Researcher: The target is an HTH arsR-type domain-containing protein from Gammaproteobacteria: MLSPLTFFKCLAEDTRLKSLLLISLHKELCVCDLQSALQLSQPKVSRHLADLRKCNLLSDERRGKWVYYRLHPELPAWAQEIIATAARHNSEFLAGCQQQLTACSSCES

The starting nanobody, numbered sequentially rather than by an antibody scheme, is: QLQLVESGGGLVQAGGSMRLSCAASRNLDFLIMGWHRQAPGKQRELVAKILGDFPVYADSVKGRFTISRDNTKNTVYLQMNSLKVEDTAVYYCAAFDRLDRRWYWGQGTQVTVSS

Predicted starting complex, target first:
């Protein structure tokens, strides 16, 4: 069902691409993790995550007051391979986000 | 539950080095691992923390301390070089679990730096 065109069009935006790659590297992230990593407000992060969900690239799960995002479990193998390759070979693209994610421990229960 | 056990503390001369270890009771996935310290009469303060390969340090220890992790041993290390008397404190291993959004703490290990 996921076409390559839809896949690449959905990822042709800085925030959505960074969000997807970060979630891929960390297996799951909540909205507040992404707010910290991206230095964006909750409404902006939530809007981009909703777009990724509509493209069937992410799925979400509410656990108490937190919503966690992961790669969609039905992603085709070719899409999974592209995502993994991009994340592995572009650490510099994500370095600022990764540093911010480590530095912030917001979202404590 | 997550349990953290520190080791490696003790007495050391100023200018010396010491390595602390923290063994976790499970793998380090989803954990921001770190070290905090509390000197007598002072508040507990962050020393260093790490997620994956991305460390963060307190300004007072930058360039002297190095945090690292070994995922195969579920262990985090703090290499402390150029120690000062001001580094004397109880050092606590800490972990923030991103899945349950809670902090977990070890029992602490004493580091004493003598002049």
């Amino acid at each position: 069902m996921l076409s390559p065109l839809t896949f690449f069009k959905c990822l042709a935006e800085d925030t959505r691409l960074k969000s997807l790659l970060l979630i891929s590297l960390h297996k799951e992230l909540c909205v507040c993790d992404l707010q910290s990593a991206l230095q964006l407000s909750q409404p902006k992060v939530s809007r981009h995550l909703a777009d990724l969900r509509k493209c069937n690239l992410l799925s979400d799960e509410r656990r108490g007051k937190w919503v966690y995002y992961r790669l969609h479990p039905e992603l085709p193998a070719w899409a999974q391979e592209i995502i993994a390759t991009a994340a592995r070979h572009n650490s510099e693209f994500l370095a600022g986000c990764q540093q911010q994610l480590t530095a912030c421990s917001s979202c404590e229960s | 539950q997550l349990q953290l056990v520190e080791s490696g503390g003790g007495l050391v001369q100023a200018g010396g080095s010491m390595r602390l270890s923290c063994a976790a009771s499970r793998n380090l996935d989803f954990l921001i691992m770190g070290w905090h310290r509390q000197a007598p009469g002072k508040q507990r303060e962050l020393v260093a923390k790490i997620l994956g390969d991305f460390p963060v340090y307190a300004d007072s220890v930058k360039g002297r301390f190095t945090i690292s992790r070994d995922n195969t041993k579920n262990t985090v290390y703090l290499q402390m070089n150029s120690l000062k008397v001001e580094d004397t404190a109880v050092y606590y291993c800490a972990a923030f679990d991103r899945l349950d959004r809670r902090w977990y703490w070890g029992q602490g290990t004493q580091v004493t730096v003598s002049s």

Modeller: Every structure and outcome here is computed, with nothing measured in a lab.

Researcher: Say whether L28→V with F54→Y raises the nanobody's binding.

Modeller: It does, in the prediction, and both changes enter the working design. Binder position 28 in CDR1 has no stable target contact either way. In CDR2, tyrosine keeps phenylalanine's packing against the target's helical A95 and Q98, and its backbone hydrogen bond to T102. Binder F30 gains contact with target H26 and binder K49 bonds to target T102's backbone, while target E108 loses its packing with binder F96 and its bond with W103. Neither change can be credited alone.

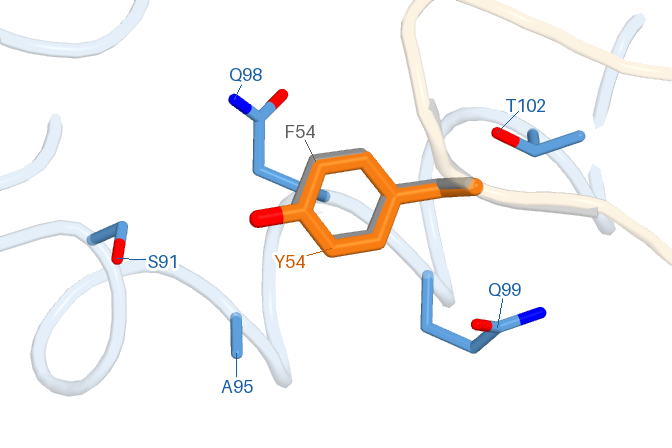
F54→Y near target A95, Q98 and T102, with the old side chain gray, the new one orange and target residues blue. Only one of the repeated predictions is pictured each time, with dashes for its possible hydrogen bonds; the text counts only contacts that most of the models share.

Researcher: In which direction does F96→I with L99→P push binding?

Modeller: Steeply downward, as modelled, so neither is kept. In CDR3, binder residue 96 moves from target S105 and S106 to E108, while P99 leaves target E28 and rests against Y68. Binder R98 loses its backbone bond to target Y68 and takes over R101's salt bridge to target D33. Proline's rigid backbone or the missing aromatic ring could be distorting the loop.

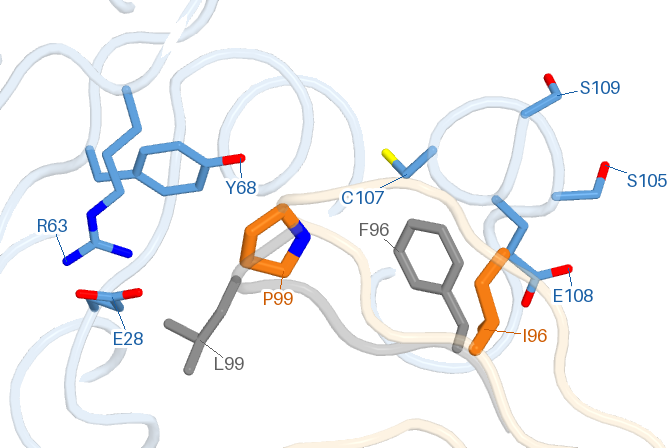
F96→I and L99→P with target E28, Y68, S105 and E108.

Researcher: Does the L99→S variant bind less or more avidly than the working design?

Modeller: More avidly, by prediction, and serine is carried forward. Leucine lies against target E28 and makes a backbone hydrogen bond to Y68; serine's backbone bonds to target R63 instead. Target E108 gains a salt bridge from binder K49 and packing from F96, and binder R98 bonds to target H26. A small polar residue may let the loop settle better on this charged surface.

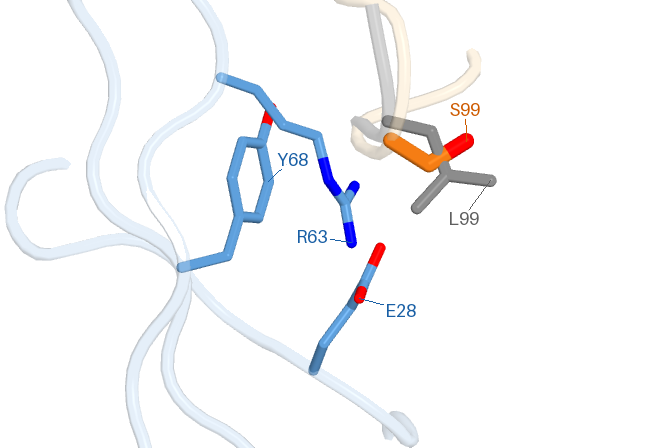
L99→S beside target E28, R63 and Y68.

Researcher: Does V56→Y make this binder stickier?

Modeller: No, it is predicted to be about equally sticky, so valine stays. This CDR2 valine touches target T102 and A103, whereas tyrosine touches only A103. The position seems to have room for a ring but little use for one.

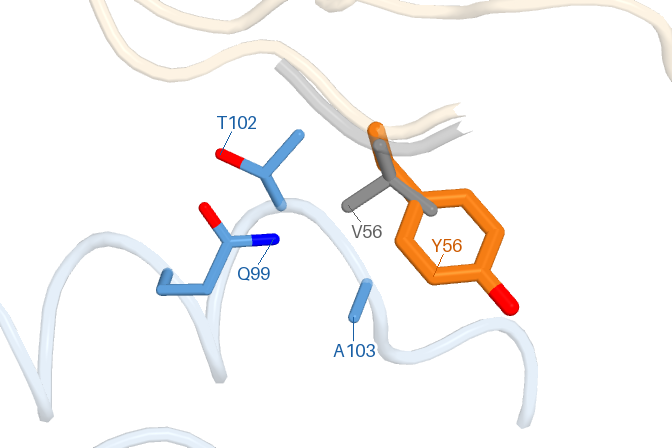
V56→Y beside target Q99, T102 and A103.

Researcher: Say whether I50→H with P55→S raises binding.

Modeller: It doesn't; it lowers predicted binding, and both are dropped. In CDR2, residue 50 still only grazes target T102, and residue 55 keeps its backbone bond to target Q99. Their neighbours shift, however: binder K49 stops packing against target T102, and binder Y54 trades its backbone bond to that threonine for packing. The original pair may help by holding CDR2 in shape.

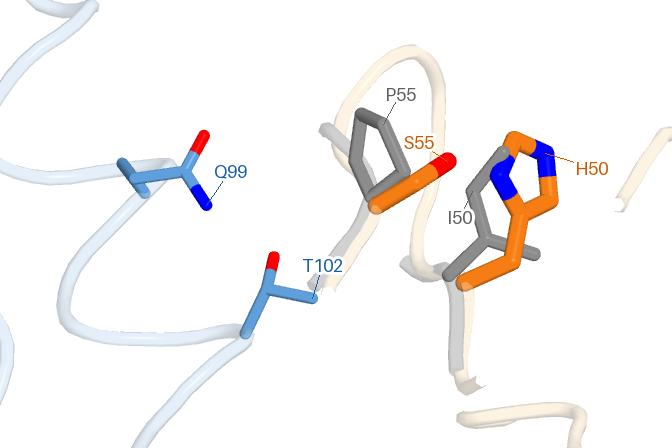
I50→H and P55→S near target Q99 and T102.

Researcher: Which way does Y54→F with S99→P push binding?

Modeller: Far downward in the prediction, so the working design stands. F54 keeps tyrosine's contacts with target A95, Q98, Q99 and T102. P99 rests against target E28 but loses serine's backbone bond to R63. Proline restricts the backbone and has no amide hydrogen to donate, making it the likelier cause, though this trial doesn't isolate it.

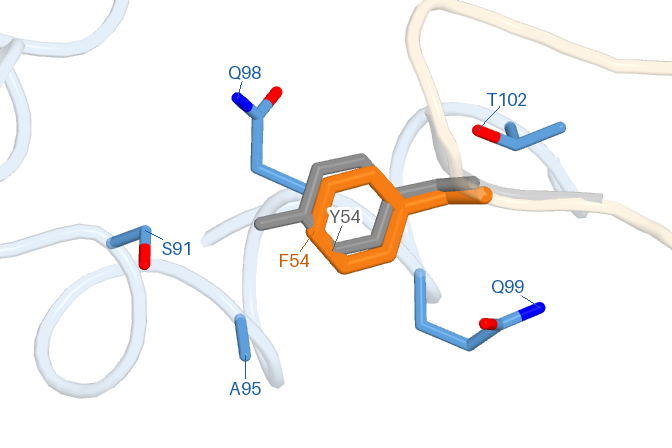
Y54→F with target A95, Q98, Q99 and T102.

Researcher: With L31→F and I32→L, does the nanobody bind less or more avidly?

Modeller: More avidly, as computed, and both CDR1 changes join the working design. Position 31 makes no lasting target contact with either residue. L32 packs against target E108, which isoleucine only brushes, and binder S99 gains a hydrogen bond to target E28. Leucine branches farther from the backbone, which may suit glutamate's carbon chain, though F31 could also help by shaping the loop.

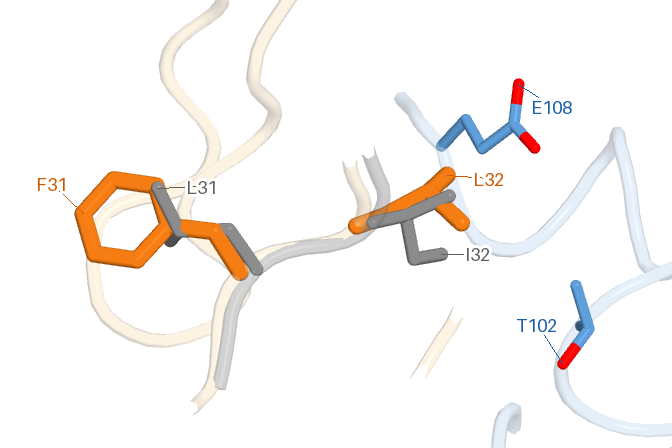
L31→F and I32→L with target T102 and E108.

Researcher: Does Y54→T with F96→L make it stickier?

Modeller: No, it is predicted to be much less sticky, and neither is kept. The pair removes binder Y54's ring from target A95 and Q98, and binder F96's ring from target E108. The variant cannot be placed reliably on the target, so its contacts are unknown. Losing two broad packing surfaces is a plausible reason.

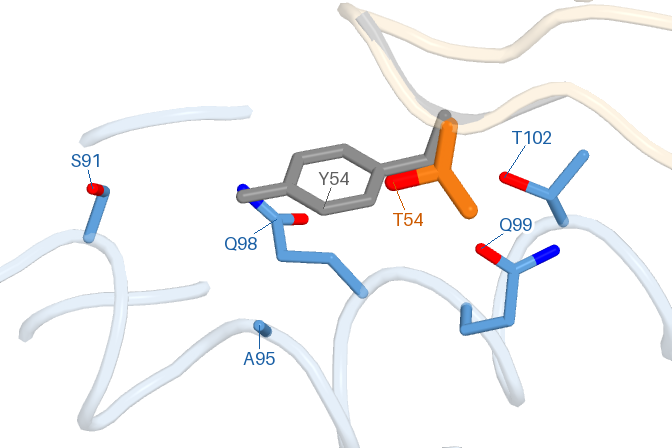
Y54→T, overlaid on the working design's pose, near target A95, Q98 and T102.

Researcher: Say whether L32→T with P55→Y raises binding.

Modeller: It doesn't; modelled binding falls, so L32 and P55 stay. The shorter threonine hardly reaches target E108. Y55 keeps the backbone bond to target Q99, but binder K49 loses packing with target T102 and its bond to A103, and binder Y54 again swaps its backbone bond to target T102 for packing. Both variants lacking P55 show that swap, suggesting that proline helps align CDR2.

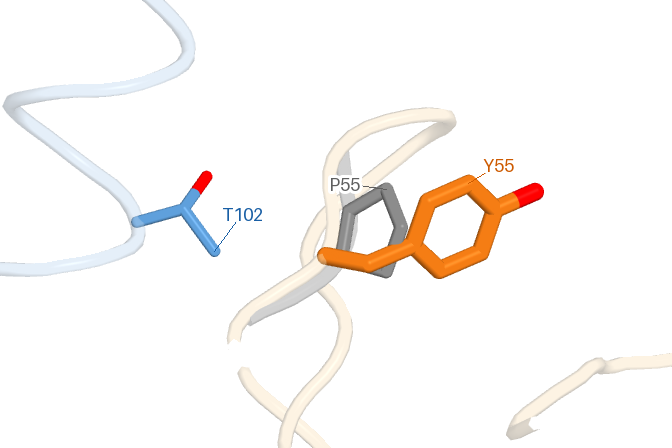
P55→Y near target T102.

Researcher: In which direction does F30→W with I50→F move binding?

Modeller: Sharply downward, by prediction, and both are discarded. In the working design, binder F30 lies against target H26 and K27, while binder I50 skims target T102. Both replacements are bulkier and might crowd their surroundings, but the variant has no dependable pose to show whether either does.

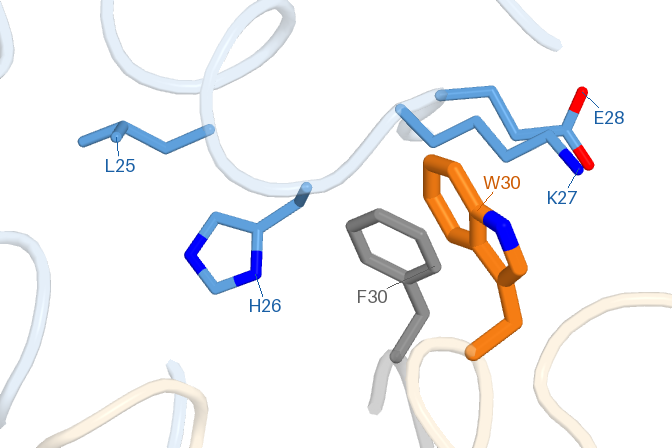
F30→W, overlaid on the working design's pose, beside target L25, H26, K27 and E28.

Researcher: Does the variant with V56→T and S99→P bind less or more avidly?

Modeller: Much less avidly, as modelled, so the working design is unchanged. T56 keeps contact with target A103 and exchanges packing against T102 for a hydrogen bond to Q99. P99 touches target E28 but loses serine's bonds to both E28 and R63. All three variants with P99 fare far worse, each with a different partner change, which points toward the proline.

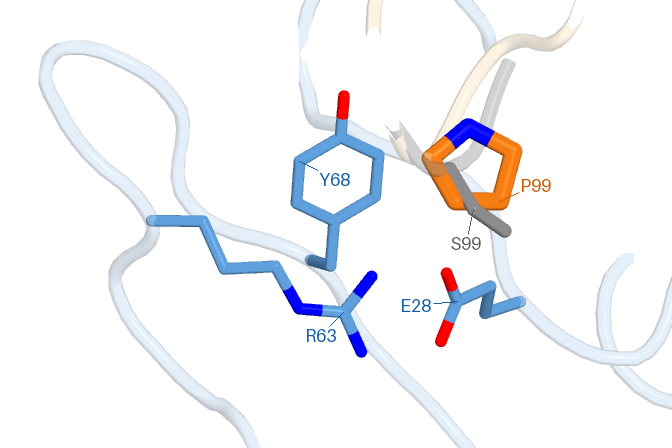
S99→P beside target E28, R63 and Y68.

Researcher: Do R98→V and R101→I make the binder stickier?

Modeller: No, far less sticky in the prediction, so both arginines stay. Each forms a salt bridge from CDR3 to target D33. Binder R98 also touches target L101 and makes a backbone bond to Y68. Binder R101 lies against target W66 and bonds to Y68 and the C107 backbone. The variant's placement is uncertain, but short hydrophobic side chains cannot pair with aspartate's charge, which probably contributes.

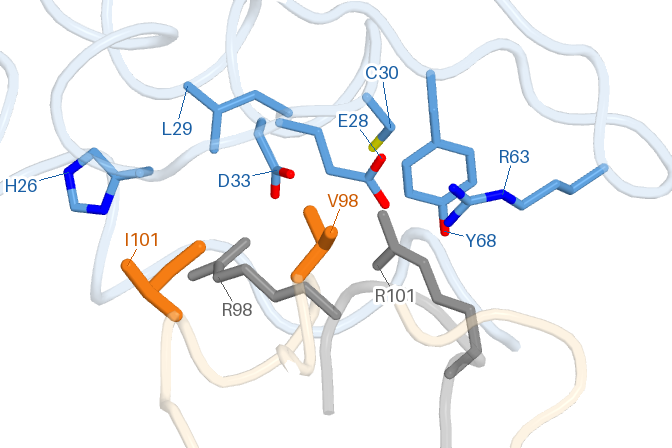
R98→V and R101→I with target E28, D33, R63 and Y68.

Researcher: Say whether F96→T alone raises binding.

Modeller: It doesn't; it greatly lowers predicted binding, and F96 is retained. Phenylalanine packs against target E108, whereas threonine finds no steady contact. Binder S99's backbone bond also moves from target R63 to Y68. This single change shows that position 96 matters, perhaps because the ring both fills space and supports CDR3.

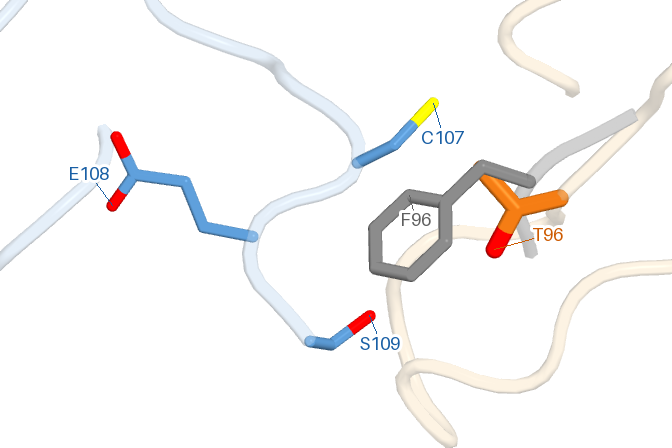
F96→T near target C107, E108 and S109.

Researcher: Where does F30→M with R98→N push binding?

Modeller: A long way down, as computed, and neither is adopted. Flexible methionine replaces the ring against target H26 and K27, and neutral asparagine cannot make arginine's salt bridge to target D33. No trustworthy pose emerges, so either loss, or both, could be responsible.

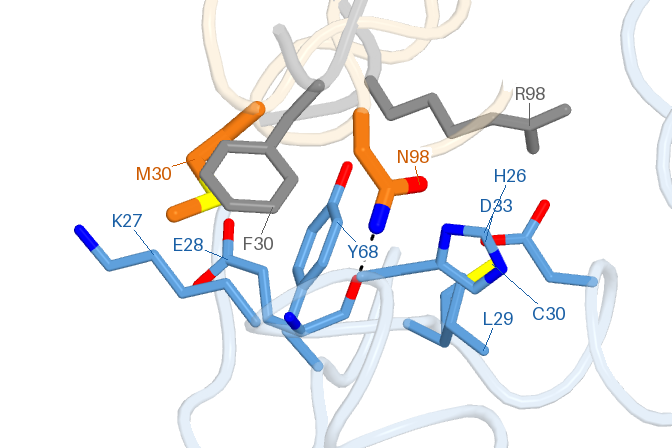
F30→M and R98→N with target H26, K27, D33 and Y68.

Researcher: With L32→I and Y54→F, is binding less or more avid than the working design's?

Modeller: Less avid, by prediction, so these starting residues are not restored. I32 still packs against target E108, and F54 retains tyrosine's contacts while adding target Q99. Binder K49 loses its bond to the backbone of target A103, but otherwise the contacts do little to explain the decline.

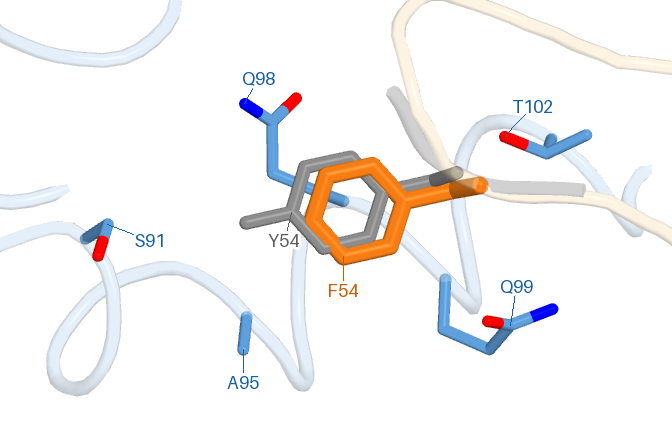
Y54→F beside target A95, Q98, Q99 and T102.

Researcher: Does L32→V with W103→L make it stickier?

Modeller: No, it is modelled as less sticky, and both are dropped. V32 touches target S105 instead of E108. In CDR3, L103 touches target C107, giving up tryptophan's packing against E108 and its hydrogen bond to that backbone. Binder K49's salt bridge to target E108 also goes, as do the bonds from binder S99 to target E28 and binder R101 to target C107. The smaller side chains seem to loosen the cluster around that E108.

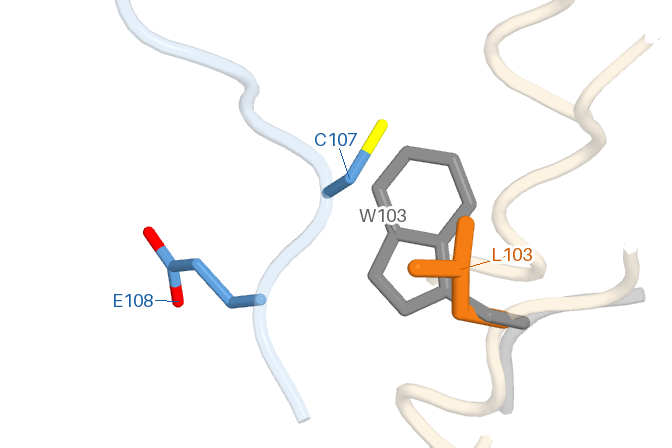
W103→L beside target C107 and E108.

Researcher: Which design is best overall?

Modeller: The working design with L28→V, L31→F, I32→L, F54→Y and L99→S. It is predicted to bind far better than the start, with a confidently modelled interface. Its sequence is: QLQLVESGGGLVQAGGSMRLSCAASRNVDFFLMGWHRQAPGKQRELVAKILGDYPVYADSVKGRFTISRDNTKNTVYLQMNSLKVEDTAVYYCAAFDRSDRRWYWGQGTQVTVSS

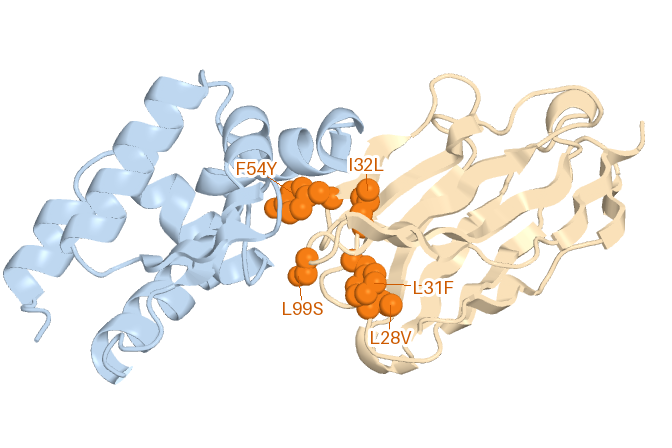
The whole final complex, with the target pale blue, the binder pale orange and side chains that differ from the start as orange spheres.

Researcher: What does this target want from a binder?

Modeller: The predictions favor positive charge and close packing around two acidic target residues. Target D33 pairs with binder R98 and R101. Target E108 pairs with binder K49 and is surrounded by the large hydrophobic side chains of binder L32, F96 and W103. Along the target's helices, they favor an aromatic at binder position 54, preferably tyrosine, with P55 beside it and hydrophobic packing from L51 and V56, although 56 tolerates tyrosine. Binder F30 covers target H26 and K27, and small, polar serine suits binder position 99 near target E28 and R63.

They disfavor proline at binder position 99, smaller residues at 32, 96 or 103, and loss of the two arginines' charge. Variants replacing F30, I50 or P55 also fare worse. The preferences for F96 and S99 rest on single changes; the others are inferred from paired changes or modelled contacts.